Q: What chemical problem does this site on bacterial S-adenosylmethionine decarboxylase pose?

A: An antibody Fv must accommodate positively charged lysines and an arginine, polar loops rich in histidine and asparagine, and scattered nonpolar side chains. The structures and outcomes here are all model predictions, untested by experiment.

Q: The target is: MKNSPHEHHHDVFGQELVLNLVDCDPKKISSKKEIQKFVIELCDDVIHMKRYGKALIPHFGHNNPMTSGYSLVQLIETSSVTAHFSELKRSVYLNIFSCAWFDHDKAAAFCKKFFRAKRVEMNLLIRT

The starting design is: VH: EVQLVQSGAEVKKPGESLKISCKGSGYDFEDFYLHWVRQAPGQRLEWMGSIYAETGQPAYNQKFKDRFVFSLDTSVSTAYLQISSLKAEDTAVYYCARYQALSLDYWGQGTTVTVSS VL: DIQMTQSPSSVSASVGDRVTITCSASQGFIGAFNWYQQKPGKAPKLLIYHIKRLESGVPSRFSGSGSGTDFTLTISSLQPEDFATYYCQYLSFYSYTFGGGTKLEIK

Computed backbone of the complex, before any changes:
């Protein structure tokens, strides 16, 4: 079922774009500064959602290559963007949840380009 | 551009203490882990541990837990390695290095420490 | 604990030669694998990270490869500035283990 910007069903609460960004640029996904820039551009220029507060971007698992990397939580008004950045897998595991419509193909393309991922695996979940 | 500048060579006697500095510039110092690596004369590189500049939280290779202390002064973008109760086997070059993406991408020039009677 | 065996321990080569340096792990591991260059009296310099990725500013004559337990660094056409000691590094669970080094000498 294809969503469009003019089809707003009252029994739909929102949508969640679930992305695996595969084989990314290791330097971009391990830079706090780049992740800060990413979330601002995603929210402001791509999905057009108002950010609530600063993003939380802690680094965890430094002594364990399997889990070493940044995490991201950015609240947006009534919604959220979350991600985990695996240094070992050179991959980003990203969720964009919004109660308002956004163009999920445009969002996926932006995320792929920003982190220079070789491939994107995508699932769109409708929240009812 | 990214630079790590270490304090100068030290000559010490057994039982003394020393403190090596490592000043970072050209990057956001607080965003990165800094690692300490030593190299005894003619020996391979040996990882000592790390410190996260954002939190000041150190982690040590178990071998170096007793007499070696990592610390920071983020107001001057500087990391420190303190060695107490020096032994002759502490004679080595000590390096600081910046961590990014499961690698050590920038290194200080090294601080030569000589411990002799 | 995974041990790294780097070979050869030294090699003599001429400018223009192709040189291959190997590093073998005692068992398969999950982690990252890097190569560093160290010249006498100088700090190590990162050359290759994550097996095959060139660090910025490293000439394209350097390449890395490998999988499982065996990894190689190749210099396709040796230059005068390439005479140095080369170290492999394995990063795994609480471990930043360096190989014993390979000294590359002019001859």
């Amino acid at each position: 079922m294809k969503n469009s910007p003019h089809e707003h069903h009252h029994d739909v609460f929102g949508q969640e774009l679930v992305l695996n960004l595969v084989d990314c640029d290791p330097k971009k996904i391990s830079s706090k500064k780049e992740i800060q820039k990413f979330v601002i551009e995603l929210c402001d220029d791509v999905i057009h959602m108002k950010r609530y507060g600063k993003a939380l971007i802690p680094h965890f698992g430094h002594n364990n290559p399997m889990t070493s990397g940044y995490s991201l939580v950015q609240l947006i008004e009534t919604s959220s963007v979350t991600a985990h950045f695996s240094e070992l897998k050179r991959s980003v595991y990203l969720n964009i949840f919004s109660c308002a419509w956004f163009d999920h193909d445009k969002a996926a393309a932006f995320c792929k380009k920003f982190f220079r991922a070789k491939r994107v695996e995508m699932n769109l979940l409708i929240r009812t | 551009e990214v630079q790590l500048v270490q304090s100068g060579a030290e000559v010490k006697k057994p039982g003394e203490s020393l403190k090596i500095s490592c000043k970072g510039s050209g990057y956001d110092f607080e965003d990165f882990y800094l690692h300490w690596v030593r190299q005894a004369p003619g020996q391979r590189l040996e990882w000592m541990g790390s410190i996260y500049a954002e939190t000041g939280q150190p982690a040590y290779n178990q071998k170096f837990k007793d007499r070696f202390v990592f610390s920071l002064d983020t107001s001057v973008s500087t990391a420190y390695l303190q060695i107490s109760s020096l032994k002759a086997e502490d004679t080595a070059v000590y390096y600081c290095a910046r961590y990014q993406a499961l690698s050590l991408d920038y290194w200080g020039q090294g601080t030569t420490v000589t411990v002799s009677s | 604990d995974i041990q790294m065996t780097q070979s050869p321990s030294s090699v003599s080569a001429s400018v223009g030669d192709r040189v291959t340096i190997t590093c073998s792990a005692s068992q398969g591991f999950i982690g990252a694998f890097n190569w560093y260059q160290q010249k006498p009296g100088k700090a190590p310099k990162l050359l290759i990270y994550h097996i095959k990725r060139l660090e910025s500013g490293v000439p394209s004559r350097f390449s890395g490869s490998g999988s499982g337990t065996d990894f190689t660094l190749t210099i396709s056409s040796l230059q005068p500035e390439d005479f140095a000691t080369y170290y492999c590094q394995y990063l795994s669970f609480y471990s930043y283990t360096f190989g014993g080094g390979t000294k590359l000498e002019i001859k």

How are residues identified?

A: Numbering is sequential along each chain. Binder residues carry VH or VL; all others are the target's. The baseline is the best design so far.

Q: Consider VH D28S+E54D. Does it raise, lower, or preserve binding?

A: It preserves predicted binding. VH Asp28 in CDR-H1 and VH Glu54 in CDR-H2 form salt bridges with Lys33 and Lys32. Neither shorter replacement keeps a steady contact, so these bridges seem dispensable. The baseline stays.

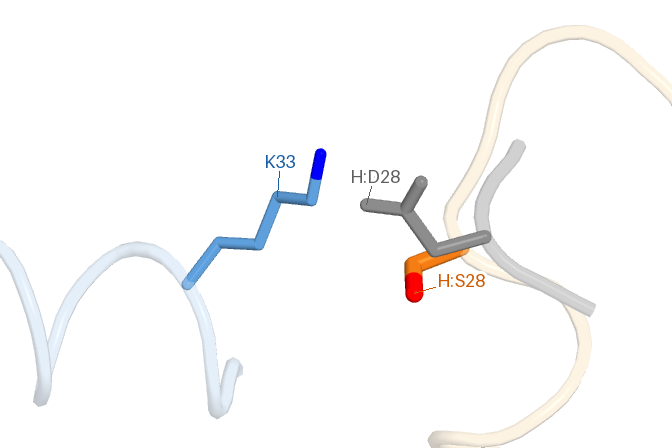
VH D28S beside Lys33, with the old side chain gray, the new one orange and target residues blue. Each close-up shows one of several predicted models, with close polar atoms joined by dashes; the text follows the consensus of the predictions, so the two can differ.

Q: What happens with VL I30L?

A: Predicted binding stays level, leaving the baseline unchanged. VL Ile30 in CDR-L1 rests against Met66, while the similarly nonpolar leucine grazes Met66 and Leu88. VH Gln100 also stops packing against Lys27, at no apparent cost.

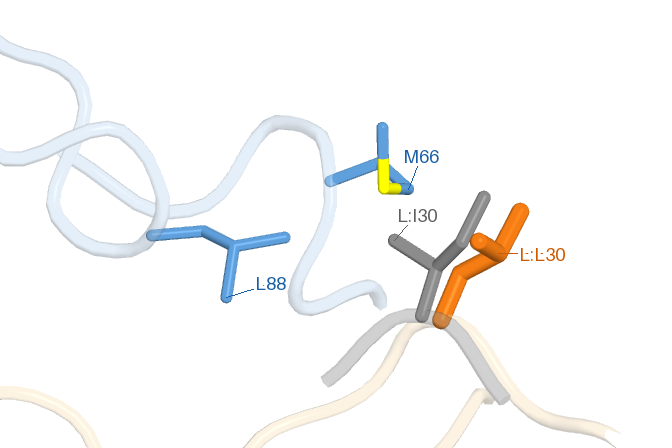
VL I30L with Met66 and Leu88.

Q: I need a binder at least as good as the baseline. Does VL F93E clear that bar?

A: Yes, it is predicted to surpass it and becomes the baseline. The CDR-L3 phenylalanine lies against Asn64, whereas glutamate only brushes Asn63, Asn64 and Pro65. A polar side chain may suit this loop, but the contacts do not explain the gain.

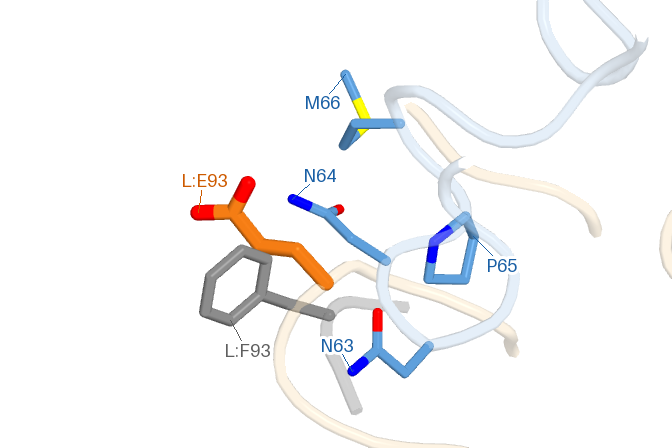
VL F93E with Asn63, Asn64, Pro65 and Met66.

Q: Is VL E93D+Y96R affinity-enhancing, affinity-reducing, or neutral?

A: Affinity-reducing in the model, so it is dropped. VL Asp93 keeps the same light contacts. VL Arg96, also in CDR-L3, retains tyrosine's hydrogen bond to the His62 backbone and adds one to Asn63. The contacts leave the decline unexplained.

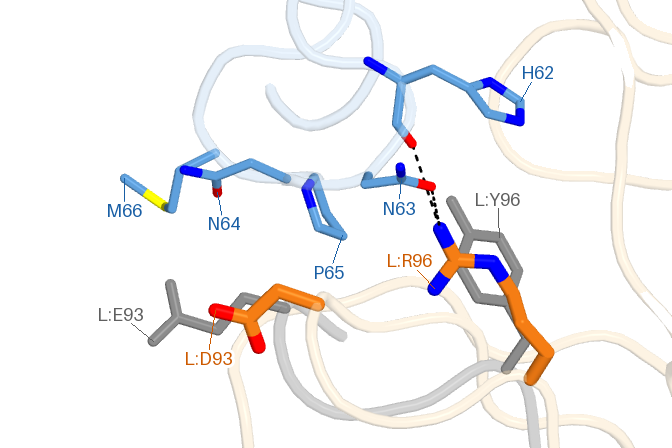
VL E93D+Y96R with the loop from His62 to Met66.

Q: Does VH Y99Q+VL Y96F raise, lower, or preserve binding?

A: It lowers predicted binding and is set aside. VH Tyr99 in CDR-H3 packs against His62 and hydrogen-bonds to Glu87; glutamine merely skims Asn63. VL Phe96 lacks the hydroxyl that bonds to the His62 backbone. VH Tyr33 gains a bond to that backbone, but VH His35 loses its His62 bond and VH Glu54 its salt bridge. Either mutation could be responsible.

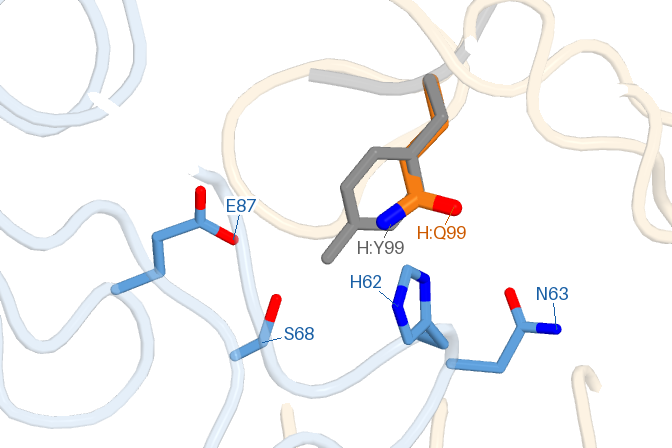
VH Y99Q with His62, Asn63, Ser68 and Glu87.

Q: What happens with VH Q100F+VL I30L+Y96S?

A: Predicted binding deteriorates sharply, and the baseline stands. The mutant cannot be placed reliably, so its contacts are unknown. In the baseline, VH Gln100 in CDR-H3 hydrogen-bonds to Ser30 and the Lys27 backbone, which a phenylalanine side chain cannot do. Since VL I30L was tolerated earlier, suspicion falls on this change and the loss of VL Tyr96.

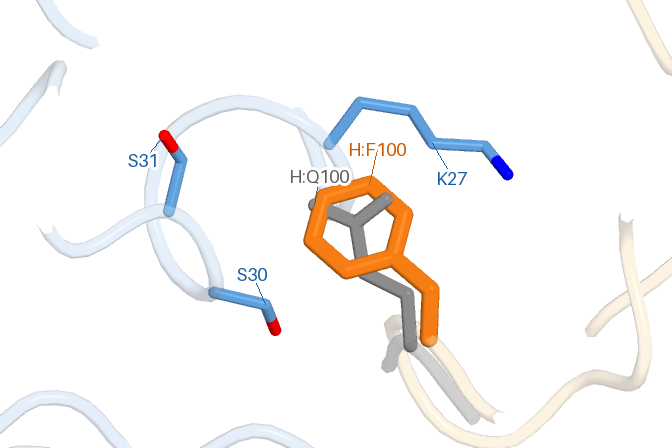
VH Q100F with Lys27, Ser30 and Ser31.

Q: Does VL Y49V+Y96F at least match the baseline?

A: No, it is predicted to fall short and is discarded. Framework residue VL Tyr49 covers Pro26 and Lys27, which the smaller valine fails to reach. VL Phe96 touches His62 without the hydrogen bond. VL His50 trades Arg90 for Leu88, and VL Arg53 loses its Asp23 salt bridge. The two mutations' effects cannot be separated.

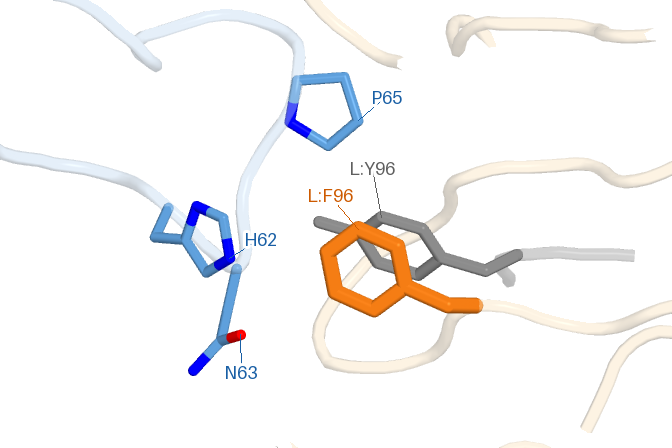
VL Y96F with His62, Asn63 and Pro65.

Q: How would you classify VH Y52Q+Q57E+VL Y49F?

A: As affinity-enhancing in the predictions, making it the baseline. VL Phe49 still covers Pro26 and Lys27, suggesting that the ring suffices there. In CDR-H2, VH Gln52 only grazes His59, where tyrosine packed, and VH position 57 has no steady contact before or after. VH Tyr33 loses its His59 hydrogen bond. Nothing here identifies the source of the gain.

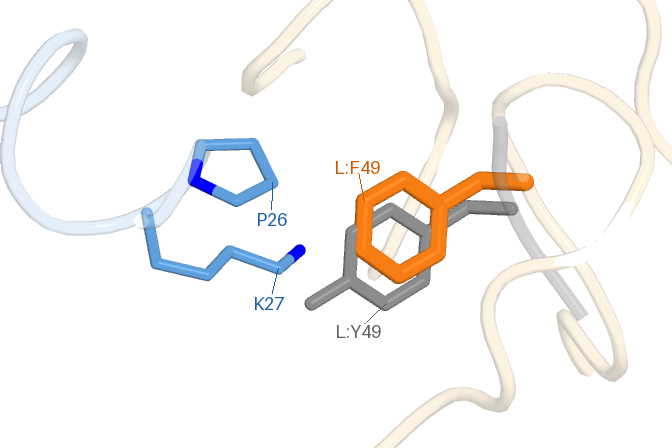
VL Y49F with Pro26 and Lys27.

Q: Consider VL Y94G. Does binding rise, fall, or hold?

A: It holds in the model, and the baseline stays. Glycine gives up this CDR-L3 tyrosine's packing against Asn63 but keeps their backbone-to-backbone hydrogen bond, which needs no side chain. VH Tyr33 also regains its His59 bond.

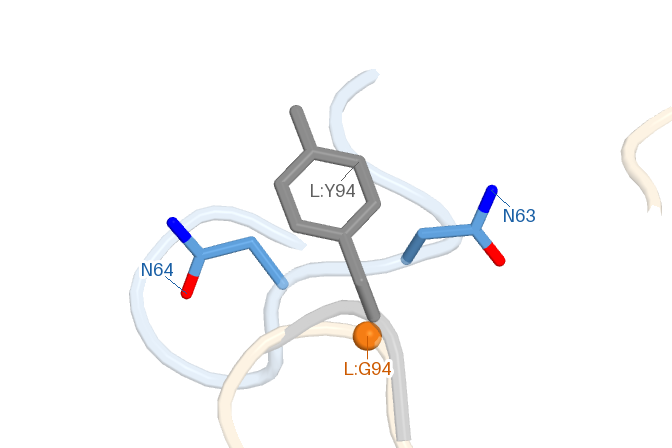
VL Y94G with Asn63 and Asn64.

Q: What happens with VL R53L+S92V?

A: Predicted binding improves, and both mutations join the baseline. VL Arg53 in CDR-L2 pairs with Asp23 and touches Pro26, but puts positive charge beside Arg90. Leucine keeps only the packing against Arg90, plausibly relieving repulsion, and VL His50 gains contact with Leu88. VL Val92 brushes Asn63 and Pro65 as serine did, though it may also contribute.

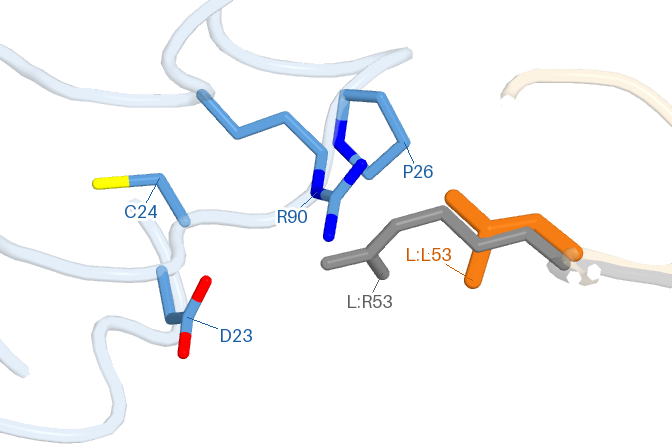
VL R53L with Asp23, Cys24, Pro26 and Arg90.

Q: Does VH D31Q+Y33T+VL L53F meet the baseline's standard?

A: No, it is predicted to fall far short and is dropped. In CDR-H1, VH Gln31 still touches Lys32 but loses the backbone hydrogen bond to Tyr70. VH Tyr33 bonds to His59 and packs against both His59 and His62; threonine scarcely reaches His62. VH His35 loses its His62 bond and VH Tyr99 its His62 packing, while VH Gln100 switches backbone partners from Lys27 to Ser30. VL Phe53 adds Pro26 contact and VH Gln52 engages both histidines, but these gains apparently cannot offset the disruption.

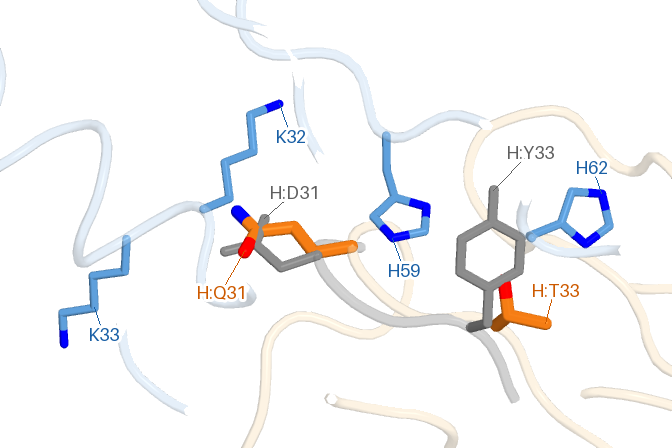
VH D31Q+Y33T with Lys32, Lys33, His59 and His62.

Q: How would you classify VL H50N?

A: Neutral by prediction, so the baseline remains. This CDR-L2 histidine packs against Leu88 and Arg90 and hydrogen-bonds to the latter. Asparagine bonds to the Leu88 backbone instead, perhaps a fair exchange.

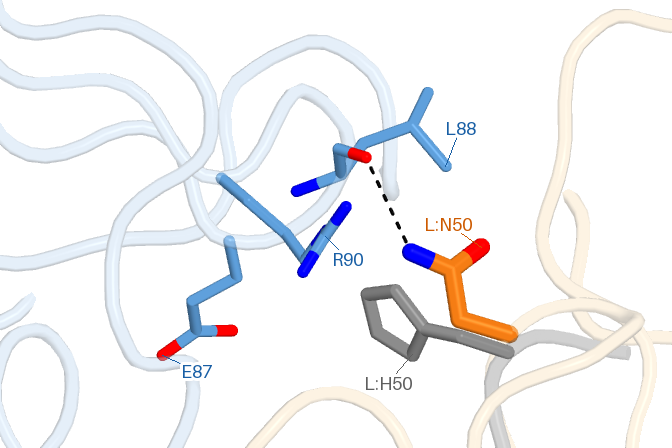
VL H50N with Glu87, Leu88 and Arg90.

Q: Does VL L91V raise, lower, or preserve binding?

A: It preserves modelled binding without replacing the baseline. The CDR-L3 leucine sits against Pro65, which the shorter valine just reaches, and VL His50 loses contact with Leu88. Close packing here appears optional.

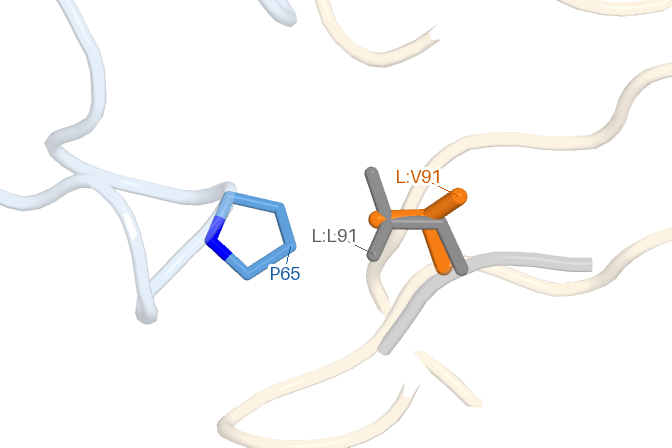
VL L91V with Pro65.

Q: What happens with VH D28Y+H35A+VL E55Y?

A: Predicted binding deteriorates greatly, so the baseline stands. VH Tyr28 packs against Lys33 in place of a salt bridge, and VL Tyr55 in CDR-L2 cannot replace glutamate's charge pairing with Lys27. VH Ala35 in CDR-H1 gives up both packing and hydrogen bonding with His62, while VH Tyr99 loses bonds to Ser68 and Glu87. The Lys33 bridge seemed expendable earlier, so the other losses are likelier causes.

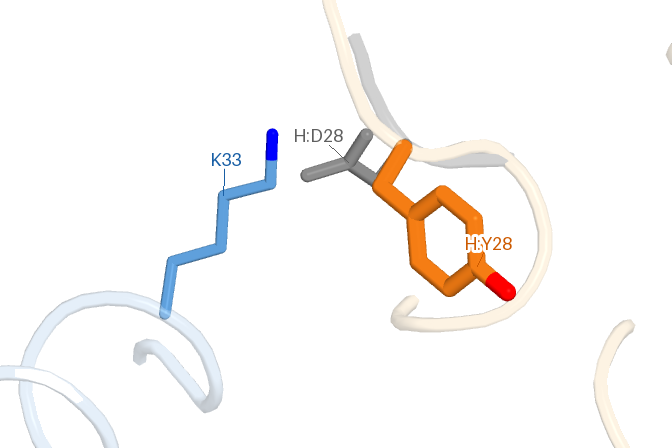
VH D28Y with Lys33.

Q: Is VH Q52N at least as good as the baseline?

A: Yes, it is predicted to match it, and the baseline is kept. Glutamine only grazes His59, so the shorter asparagine probably sacrifices little by losing touch. VL His50 again loses its Leu88 contact.

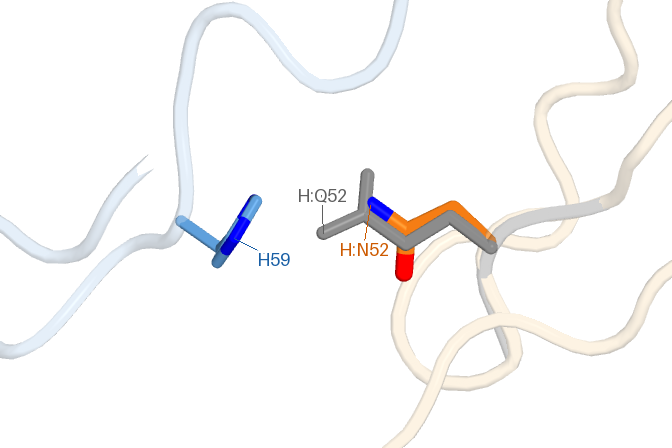
VH Q52N with His59.

Q: How would you classify VH Q100Y+VL F49Y+E93P?

A: Affinity-reducing in the model, so it is not kept. VH Tyr100 retains the Lys27 backbone bond and packs against Lys27, Ser30 and Ser31, but loses the Ser30 hydrogen bond. VL Tyr49 and VL Pro93 keep their predecessors' packing, and VL Leu53 gains Pro26. However, VH Asp105 loses its Lys27 salt bridge, VH Tyr99 its Ser68 bond and VL His50 its Leu88 contact. Extra packing may not repay the polar losses, though no mutation is isolated.

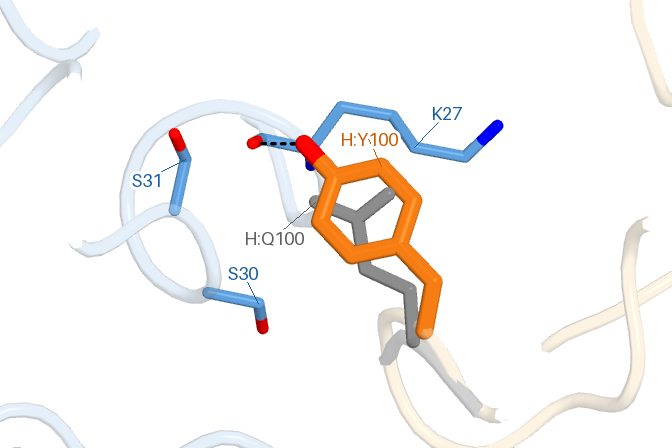
VH Q100Y with Lys27, Ser30 and Ser31.

Q: Which design is best overall?

A: The one carrying VH Y52Q+Q57E and VL Y49F+R53L+S92V+F93E, predicted to bind far better than the start, with a confidently modelled interface: VH: EVQLVQSGAEVKKPGESLKISCKGSGYDFEDFYLHWVRQAPGQRLEWMGSIQAETGEPAYNQKFKDRFVFSLDTSVSTAYLQISSLKAEDTAVYYCARYQALSLDYWGQGTTVTVSS VL: DIQMTQSPSSVSASVGDRVTITCSASQGFIGAFNWYQQKPGKAPKLLIFHIKLLESGVPSRFSGSGSGTDFTLTISSLQPEDFATYYCQYLVEYSYTFGGGTKLEIK

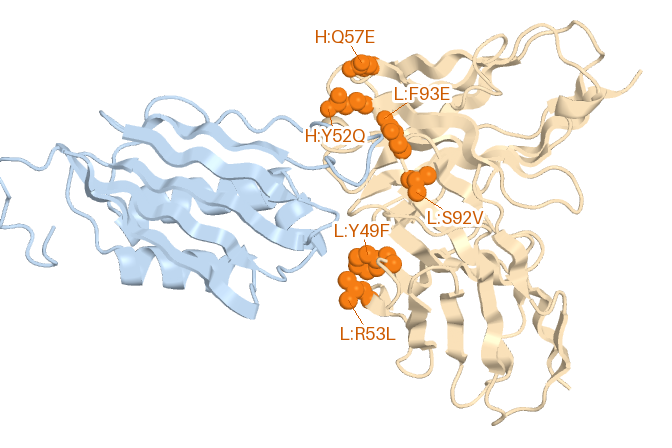
The final complex, with the target pale blue, the binder pale orange and mutated side chains as orange spheres.

Q: What does this target want from a binder?

A: The predictions favor surrounding His62 with rings that can hydrogen-bond: VH Tyr33, VH His35, VH Tyr99 and VL Tyr96. Around Lys27, they favor the amide of VH Gln100, acids at VH 105 and VL 55, and an aromatic at VL 49 that also covers Pro26. They lean toward leucine over arginine at VL 53, beside Arg90, and glutamate over phenylalanine at VL 93.

The Lys32 and Lys33 salt bridges and the side chains at VL 30, 50, 91 and 94 look more forgiving. The changes to avoid appear to be stripping rings or hydrogen bonds from around His62 and trading polar partners of Lys27 and Ser30 for aromatic bulk, although that evidence comes from combined mutations.